Q: The target is a host attachment protein from Pseudomonadota, or possibly one domain of it: MYHGKPIWVLAANAGFAKLWTAASPSADLEEFKVFENPEARLHERDLTSDLPGRAFDSAGEGRHAMEQQVSPKKEIAIRFAQEIARYLIKNRDAMEKLYVAAGPEFLGLLRQSLNGNWDDDRLVEFSKDYTGLDGRALRSRLPDYL

The starting design is a 78-residue minibinder: MASAALRRQRRRLRRAERRLRSMSRRELERFYDQAYDAQRELGRAQARGEDIDEAEVDEILAMMVRIHARRERVERRR

The predicted pose of the binder on its target:
Amino acid sequence: MYHGKPIWVLAANAGFAKLWTAASPSADLEEFKVFENPEARLHERDLTSDLPGRAFDSAGEGRHAMEQQVSPKKEIAIRFAQEIARYLIKNRDAMEKLYVAAGPEFLGLLRQSLNGNWDDDRLVEFSKDYTGLDGRALRSRLPDYL
Amino acid sequence: MASAALRRQRRRLRRAERRLRSMSRRELERFYDQAYDAQRELGRAQARGEDIDEAEVDEILAMMVRIHARRERVERRR
């Protein structure tokens, strides 16, 4: 009989994340919690990829005076990663081990948000966005023994 | 808007926790399984679109931590 704590699995991107648990290292995944970032959908719909002017025009002192240095999309993703990280840190004692799957950019944001607040020996990362998978498909992408 | 069954389950768990320090190893294993089942049922209710108070989820997670800590103390006495 397994006597450890559950294993937690997070699948995330900048707009959506889902947490799963496994009762034991060999168990199936059970859905546990959803995080939604509706601002990412609104900004994705409203945002353009067009940038004002050419970069060389702003390379000098003009860059320091620019009013719009912050990317709204990036800032929204950072805040979402911080929200997720706070939840994981708050509940760190409830999990035996944490698996995190996210695309490279969002994984970096999560890593930065967890920095200094997590035991590295209990964190396993996958640089893949698995948010579209159901529990069975996600489980098949993970080690047989979690 | 959690169902009455889920609320009864949580009340039962809270009552059982008052006996945590007197539980045997077997009782602790059953209690942990019951707490995990409650956490799982809350997750399923959320998936069904039920409005789940996050404080109830937080309570169950904290309970599981306390049960696990007690199980470890009992193991160390051997």
């Amino acid at each position: 009989m397994y006597h450890g704590k559950p294993i937690w699995v997070l699948a995330a991107n900048a707009g959506f994340a889902k947490l799963w648990t496994a009762a034991s290292p060999s168990a199936d995944l059970e859905e546990f919690k959803v995080f939604e970032n509706p601002e990412a959908r609104l900004h994705e719909r409203d945002l353009t990829s067009d940038l004002p002017g050419r970069a060389f025009d702003s390379a000098g002192e003009g860059r320091h005076a620019m009013e719009q240095q912050v990317s709204p999309k990036k800032e929204i993703a950072i805040r979402f990663a911080q929200e997720i990280a706070r939840y994981l840190i708050k509940n760190r004692d409830a999990m035996e081990k944490l698996y995190v799957a996210a695309g490279p950019e969002f994984l970096g944001l999560l890593r930065q948000s967890l920095n200094g607040n997590w035991d590295d020996d209990r964190l396993v990362e996958f640089s893949k966005d698995y948010t579209g998978l159901d529990g069975r498909a996600l489980r098949s992408r993970l080690p047989d023994y979690l | 808007m959690a169902s009455a069954a889920l609320r009864r389950q949580r009340r039962r768990l809270r009552r059982a926790e008052r006996r945590l320090r007197s539980m045997s190893r077997r009782e602790l294993e059953r209690f942990y399984d019951q707490a995990y089942d409650a956490q799982r049922e809350l997750g399923r209710a959320q998936a069904r679109g039920e409005d789940i108070d996050e404080a109830e989820v937080d309570e169950i997670l904290a309970m599981m931590v306390r049960i696990h800590a007690r199980r470890e103390r009992v193991e160390r006495r051997r």

Where do they meet?

A: Binder helices 2 and 3 lie across the target's strands, around Trp8, Thr21 and Phe32. They also reach the target's loop from His3 to Pro6 and a helix bearing Lys90, Asp93 and Ala94. None of these binders has been made or tested, so all structures and outcomes here are predictions.

Q: With that design as the parent sequence, what do E54N and R71L do?

A: The mutant scores far below it. In the parent, binder Glu54 forms a salt bridge with target Lys33, and binder Arg71 hydrogen bonds to the backbone of target His3. Asparagine lacks the charge and leucine's side chain cannot hydrogen bond, so either loss may matter. The mutant has no reliably predicted binding position.

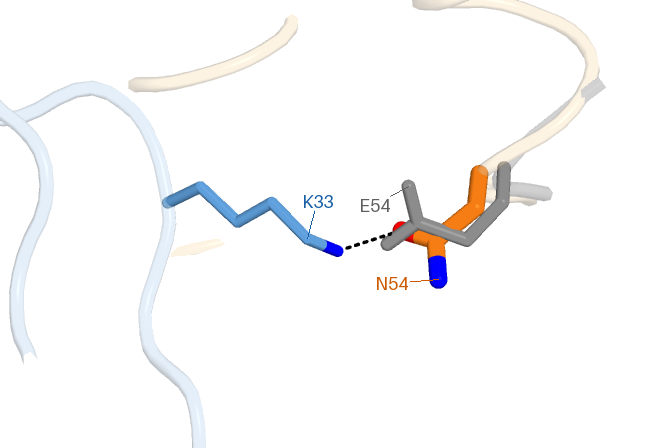
E54N beside target Lys33, with the old side chain in gray, the new one in orange and the target in blue. Throughout, dashed lines are the polar contacts of just the one model drawn; a bond that most other predictions lack is treated as absent in the text.

Q: What about Y36F, Q39D and E54R?

A: These score far below the parent sequence, and the binder's placement becomes uncertain. Phenylalanine lacks the hydroxyl of binder Tyr36, which hydrogen bonds to target Thr21 and the Ala23 backbone. Aspartate puts a charge where binder Gln39 rests against target Phe32, and arginine could repel target Lys33. The effects cannot be separated.

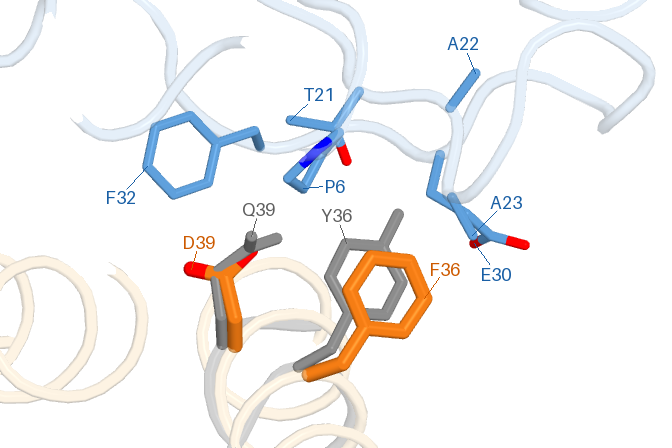
Y36F and Q39D, overlaid on the parent's pose near target Pro6, Thr21, Ala23 and Phe32.

Q: How do Y32W, E54Y and M64Y fare?

A: They score well below the parent, by a large margin. Binder Tyr32 and Met64 both lie against target Pro6, where larger rings may not fit, and the salt bridge to target Lys33 is given up. With no dependable model of this complex, crowding is only a guess.

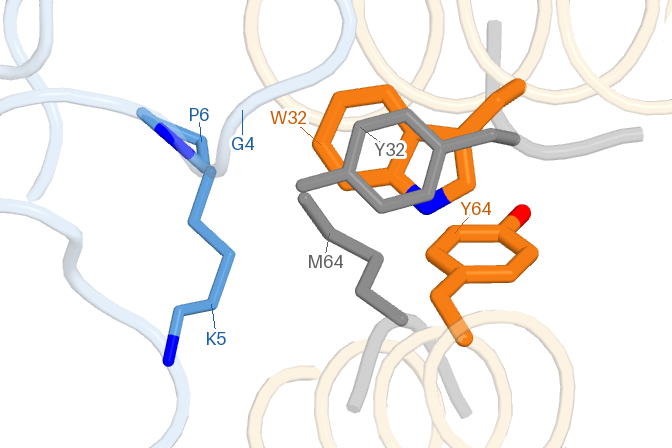
Y32W and M64Y, laid onto the parent's pose beside target Gly4, Lys5 and Pro6.

Q: And Y32V, R44E and L61K?

A: This mutant scores far below the parent and cannot be placed with confidence. Binder Leu61 sits against target Trp8 and Phe32, an aromatic patch likely to disfavor lysine's charge. R44E turns a salt bridge with target Glu30 into a possible repulsion, and valine may be too short to reach target Pro6.

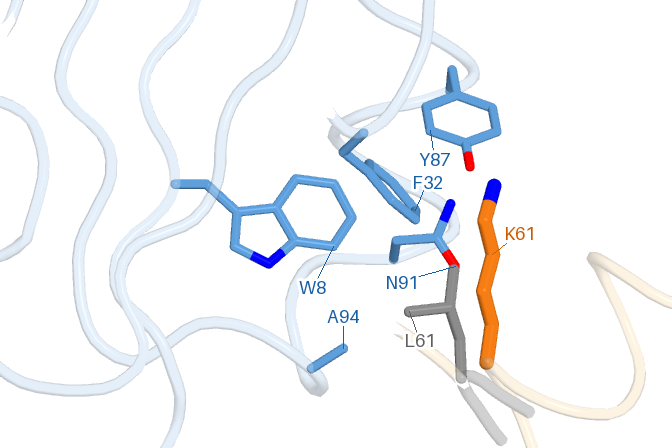
L61K, superimposed on the parent's pose near target Trp8, Phe32 and Tyr87.

Q: What does R40I do by itself?

A: It scores far above the starting design and becomes the parent sequence. Both arginine and isoleucine lie against target Glu30, so the contacts do not explain the gain. Arginine makes no salt bridge there despite the opposite charge, and perhaps a compact nonpolar side chain settles in at less cost than a long, flexible one.

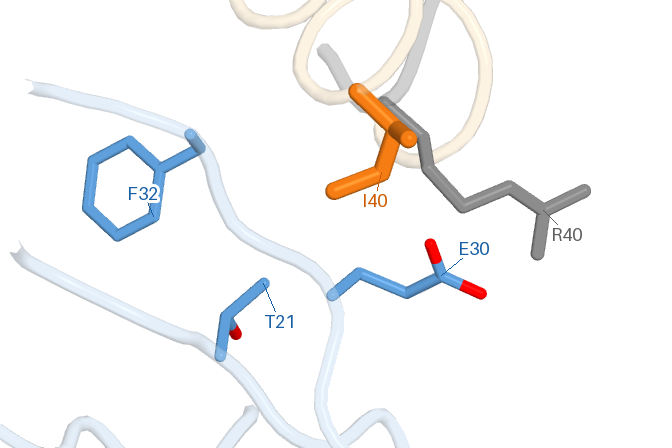
R40I with target Thr21, Glu30 and Phe32.

Q: What happens on adding A47R, L61I and M64Q?

A: The result scores above the parent, and all three are carried forward. Binder Ala47 only grazes target Glu31, whereas arginine lies along it and hydrogen bonds to its backbone. Binder position 61 still meets target Trp8, and position 64 stays in faint contact with target Pro6. Arginine's reach is a plausible contributor, though this mutant does not isolate it.

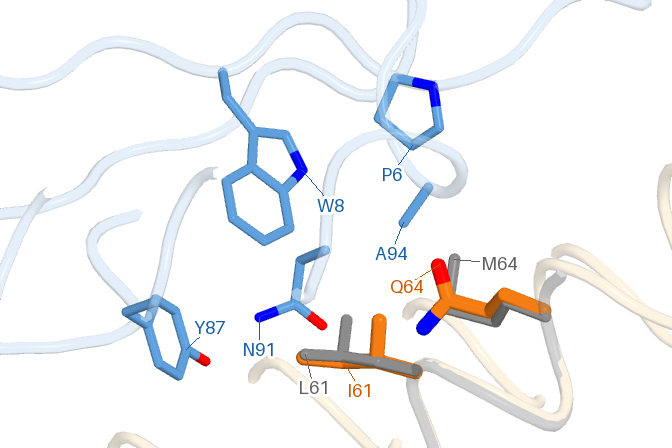
L61I and M64Q near target Pro6, Trp8 and Asn91.

Q: Where do Q39M and R71I land?

A: They score below the parent sequence. Methionine meets target Phe32 more fully than binder Gln39 does, but isoleucine cannot replace binder Arg71's hydrogen bonds to the backbone of target His3 and Gly4. Binder Tyr32 also leaves target Pro6. A looser hold on that loop may outweigh the added packing.

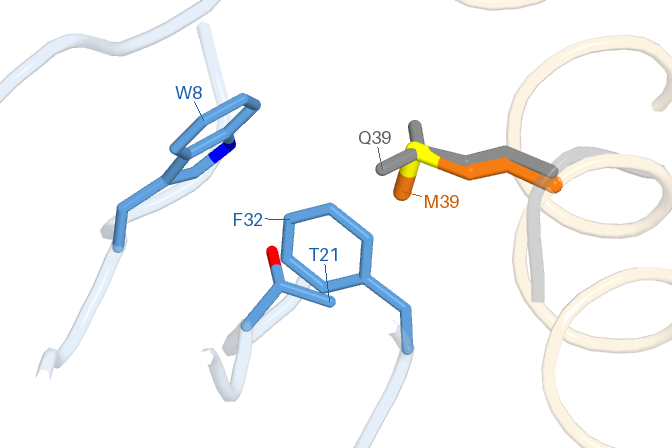
Q39M among target Trp8, Thr21 and Phe32.

Q: What about Y36L, D58I and V65S?

A: Together they score far below the parent, leaving no trustworthy arrangement of the complex. Leucine cannot make binder Tyr36's hydrogen bonds, and isoleucine cannot make binder Asp58's salt bridge with target Lys90. Serine also offers less nonpolar surface than binder Val65, which rests on target Asp93 and Ala94. Any of these could contribute.

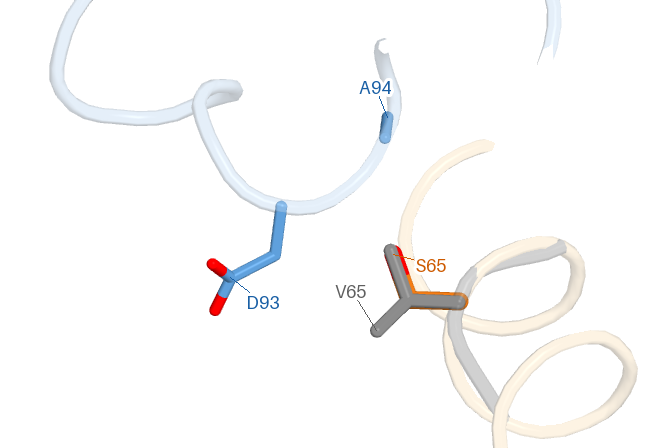
V65S, overlaid on the parent's pose beside target Asp93 and Ala94.

Q: And Y36L combined with E29K and V65T?

A: That also scores far below the parent. Binder Leu36 keeps contact with target Pro6 but loses Thr21 and Ala23. Lysine gives up binder Glu29's hydrogen bond to target His3, and threonine only brushes target Asp93 and Ala94. Binder Tyr32 and Arg71 also lose their links to target Pro6 and His3, respectively. Both Y36L mutants suggest that the tyrosine matters, though neither changes it alone.

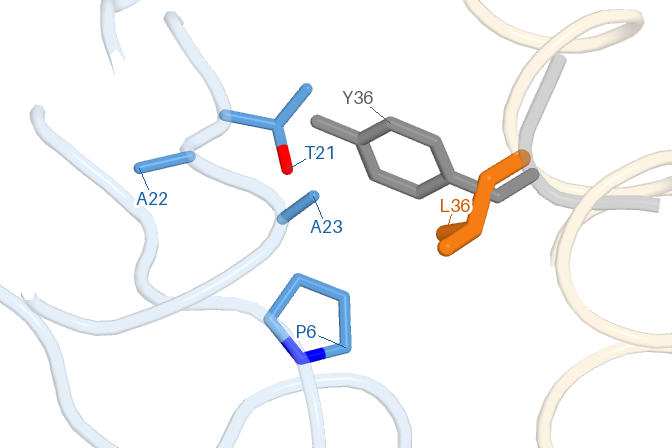
Y36L facing target Pro6, Thr21, Ala22 and Ala23.

Q: How do A38L and E41A compare?

A: They score above the parent sequence and become part of it. Neither position has a lasting contact with the target, before or after. Elsewhere, binder Val57 and Ile61 come to rest against target Phe32, and binder Arg47 gains a hydrogen bond to its backbone. Leucine and alanine both favor helices, so the pair may act indirectly by steadying or adjusting helix 2.

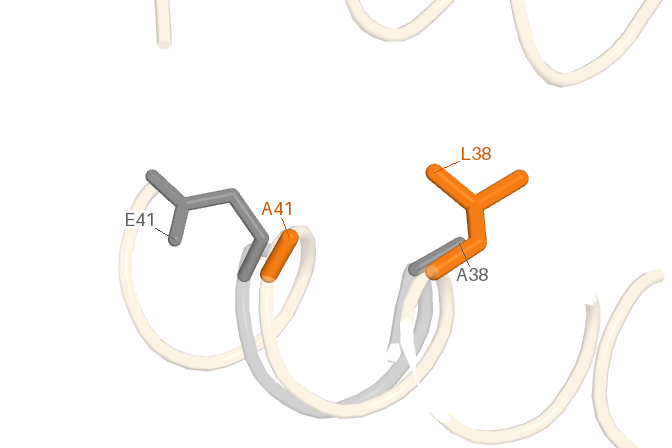
A38L and E41A, with no target residue near enough to be drawn.

Q: What does the single substitution E29S do?

A: It scores about level with the parent and is not kept. Binder Glu29 touches and hydrogen bonds to target His3, which serine hardly reaches. Binder Arg71 gains contact with that histidine, so either it compensates or the glutamate's bond is worth little.

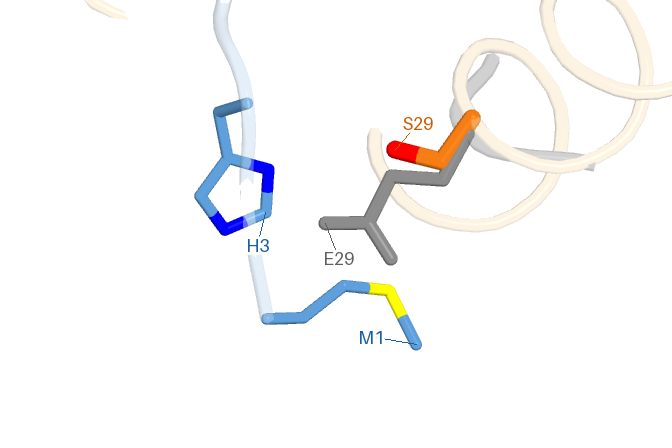
E29S near target Met1 and His3.

Q: And Q39R alone?

A: This mutant scores far below the parent. Arginine keeps binder Gln39's contact with target Phe32 and adds packing and a hydrogen bond at target Thr21, but the binder shifts on the target. The longer, charged side chain may be hard to accommodate without disturbing the wider fit.

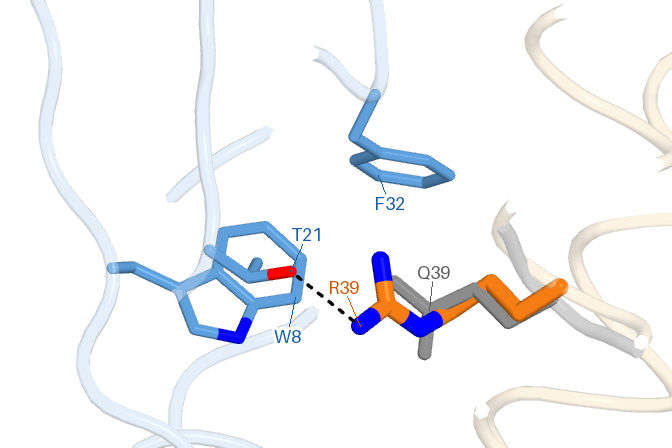
Q39R among target Trp8, Thr21 and Phe32.

Q: How does G43W fare?

A: It scores far below the parent sequence. Binder Gly43 just skims target Phe32, while tryptophan spreads from target Glu31 to Val34 and hydrogen bonds to Glu31. However, binder Arg47 loses its packing and backbone bond at Glu31, and binder Gln39 loses Phe32. The large ring seems to displace contacts more useful than its own.

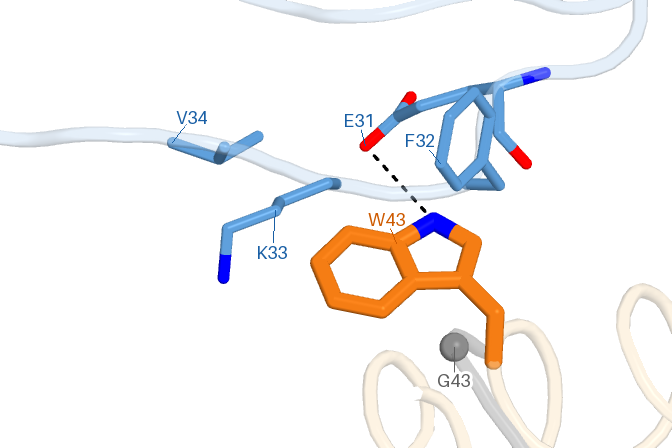
G43W along target Glu31, Phe32, Lys33 and Val34.

Q: What if Q39R is paired with R47L?

A: The pair scores below the parent. Leucine touches target Glu31, Lys33 and Val34, but forfeits binder Arg47's salt bridge with Glu31 and its backbone hydrogen bonds. Binder Arg39 again bonds to target Thr21, while binder positions 39, 57 and 61 all lose target Phe32. Uncovering that ring may be part of the cost.

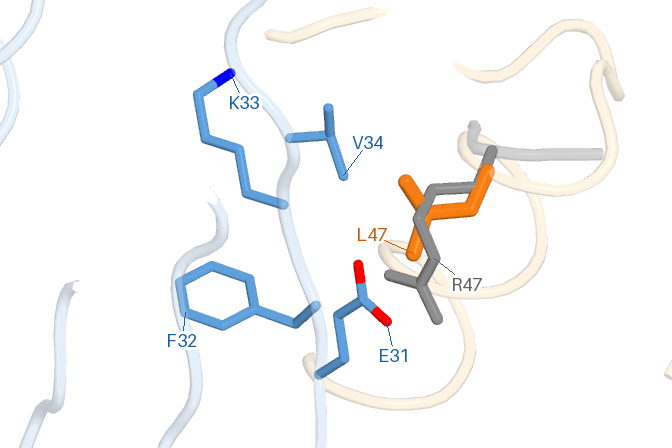
R47L beside target Glu31, Phe32, Lys33 and Val34.

Q: What comes of I40L, V57I and D58V?

A: They score far below the parent, and where the binder sits is unclear. The first two substitutions reshape nonpolar side chains that meet target Glu30 and Phe32, and the third removes the salt bridge to target Lys90. Both mutants lacking binder Asp58 fare badly, which hints that its charge matters, although each carries other changes.

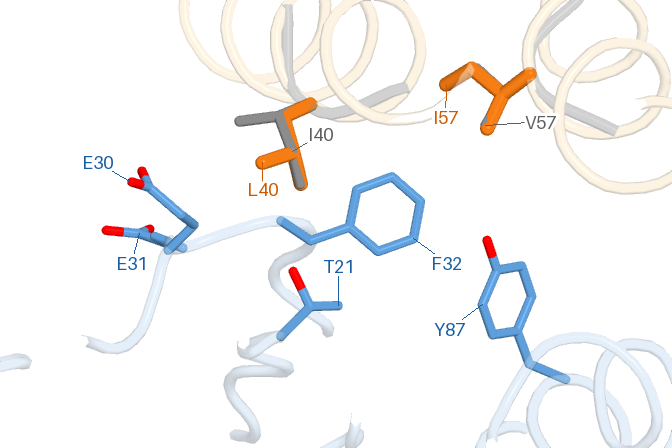
I40L and V57I, laid onto the parent's pose near target Glu30, Phe32 and Tyr87.

Q: And Q39M, I61L and R71L?

A: This combination scores far below the parent sequence. Methionine preserves the contact with target Phe32, but binder position 61 trades target Phe32 and Asn91 for Trp8. Binder Leu71 loses the backbone bonds to target His3 and Gly4, and a new bond from binder His68 to the His3 backbone apparently does not offset the losses.

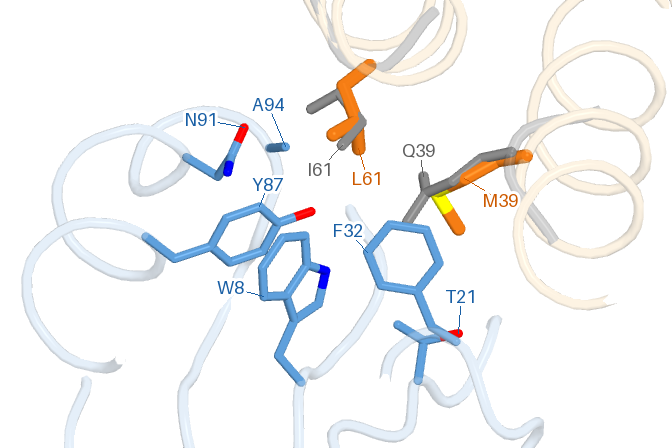
I61L and Q39M near target Trp8, Phe32 and Asn91.

Q: Which design scores highest overall?

A: The one carrying A38L, R40I, E41A, A47R, L61I and M64Q, which scores far above the start and has a confidently predicted interface: MASAALRRQRRRLRRAERRLRSMSRRELERFYDQAYDLQIALGRAQRRGEDIDEAEVDEIIAMQVRIHARRERVERRR

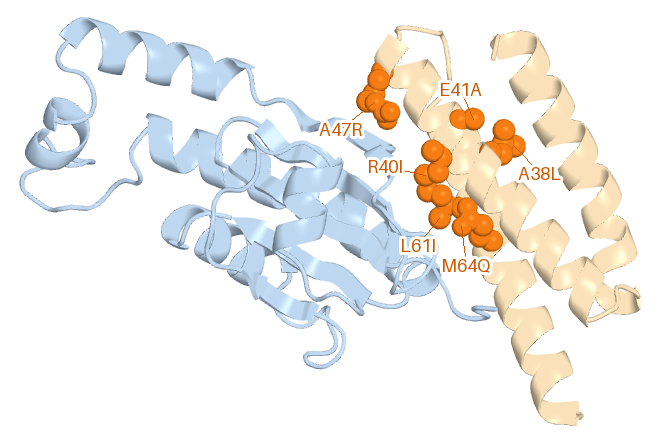
The whole final complex, with the target in pale blue, the binder in pale orange and side chains that differ from the start as orange spheres.

Q: What does this target want from a binder?

A: The predictions favor covering target Phe32 with moderately sized, uncharged side chains, here binder Gln39, Val57 and Ile61. Nearby, isoleucine at binder position 40 is the one gain traced to a single substitution. Leu38 and Ala41 help as a pair without touching the target.

Around that center, they favor binder Tyr32 and Tyr36 against target Pro6, with the Tyr36 hydroxyl reaching target Thr21, and binder Val65 against the target's helix. Binder Arg47 and Arg71 supply hydrogen bonds to the target's backbone, while acidic Glu54 and Asp58 pair with target Lys33 and Lys90. These preferences come from combined substitutions, so each is tentative. Binder position 29 tolerates serine.

The predictions argue against arginine at binder position 39, tryptophan at 43, and combinations that strip away those polar anchors. A side chain that adds contacts can still weaken predicted binding when the surrounding fit suffers.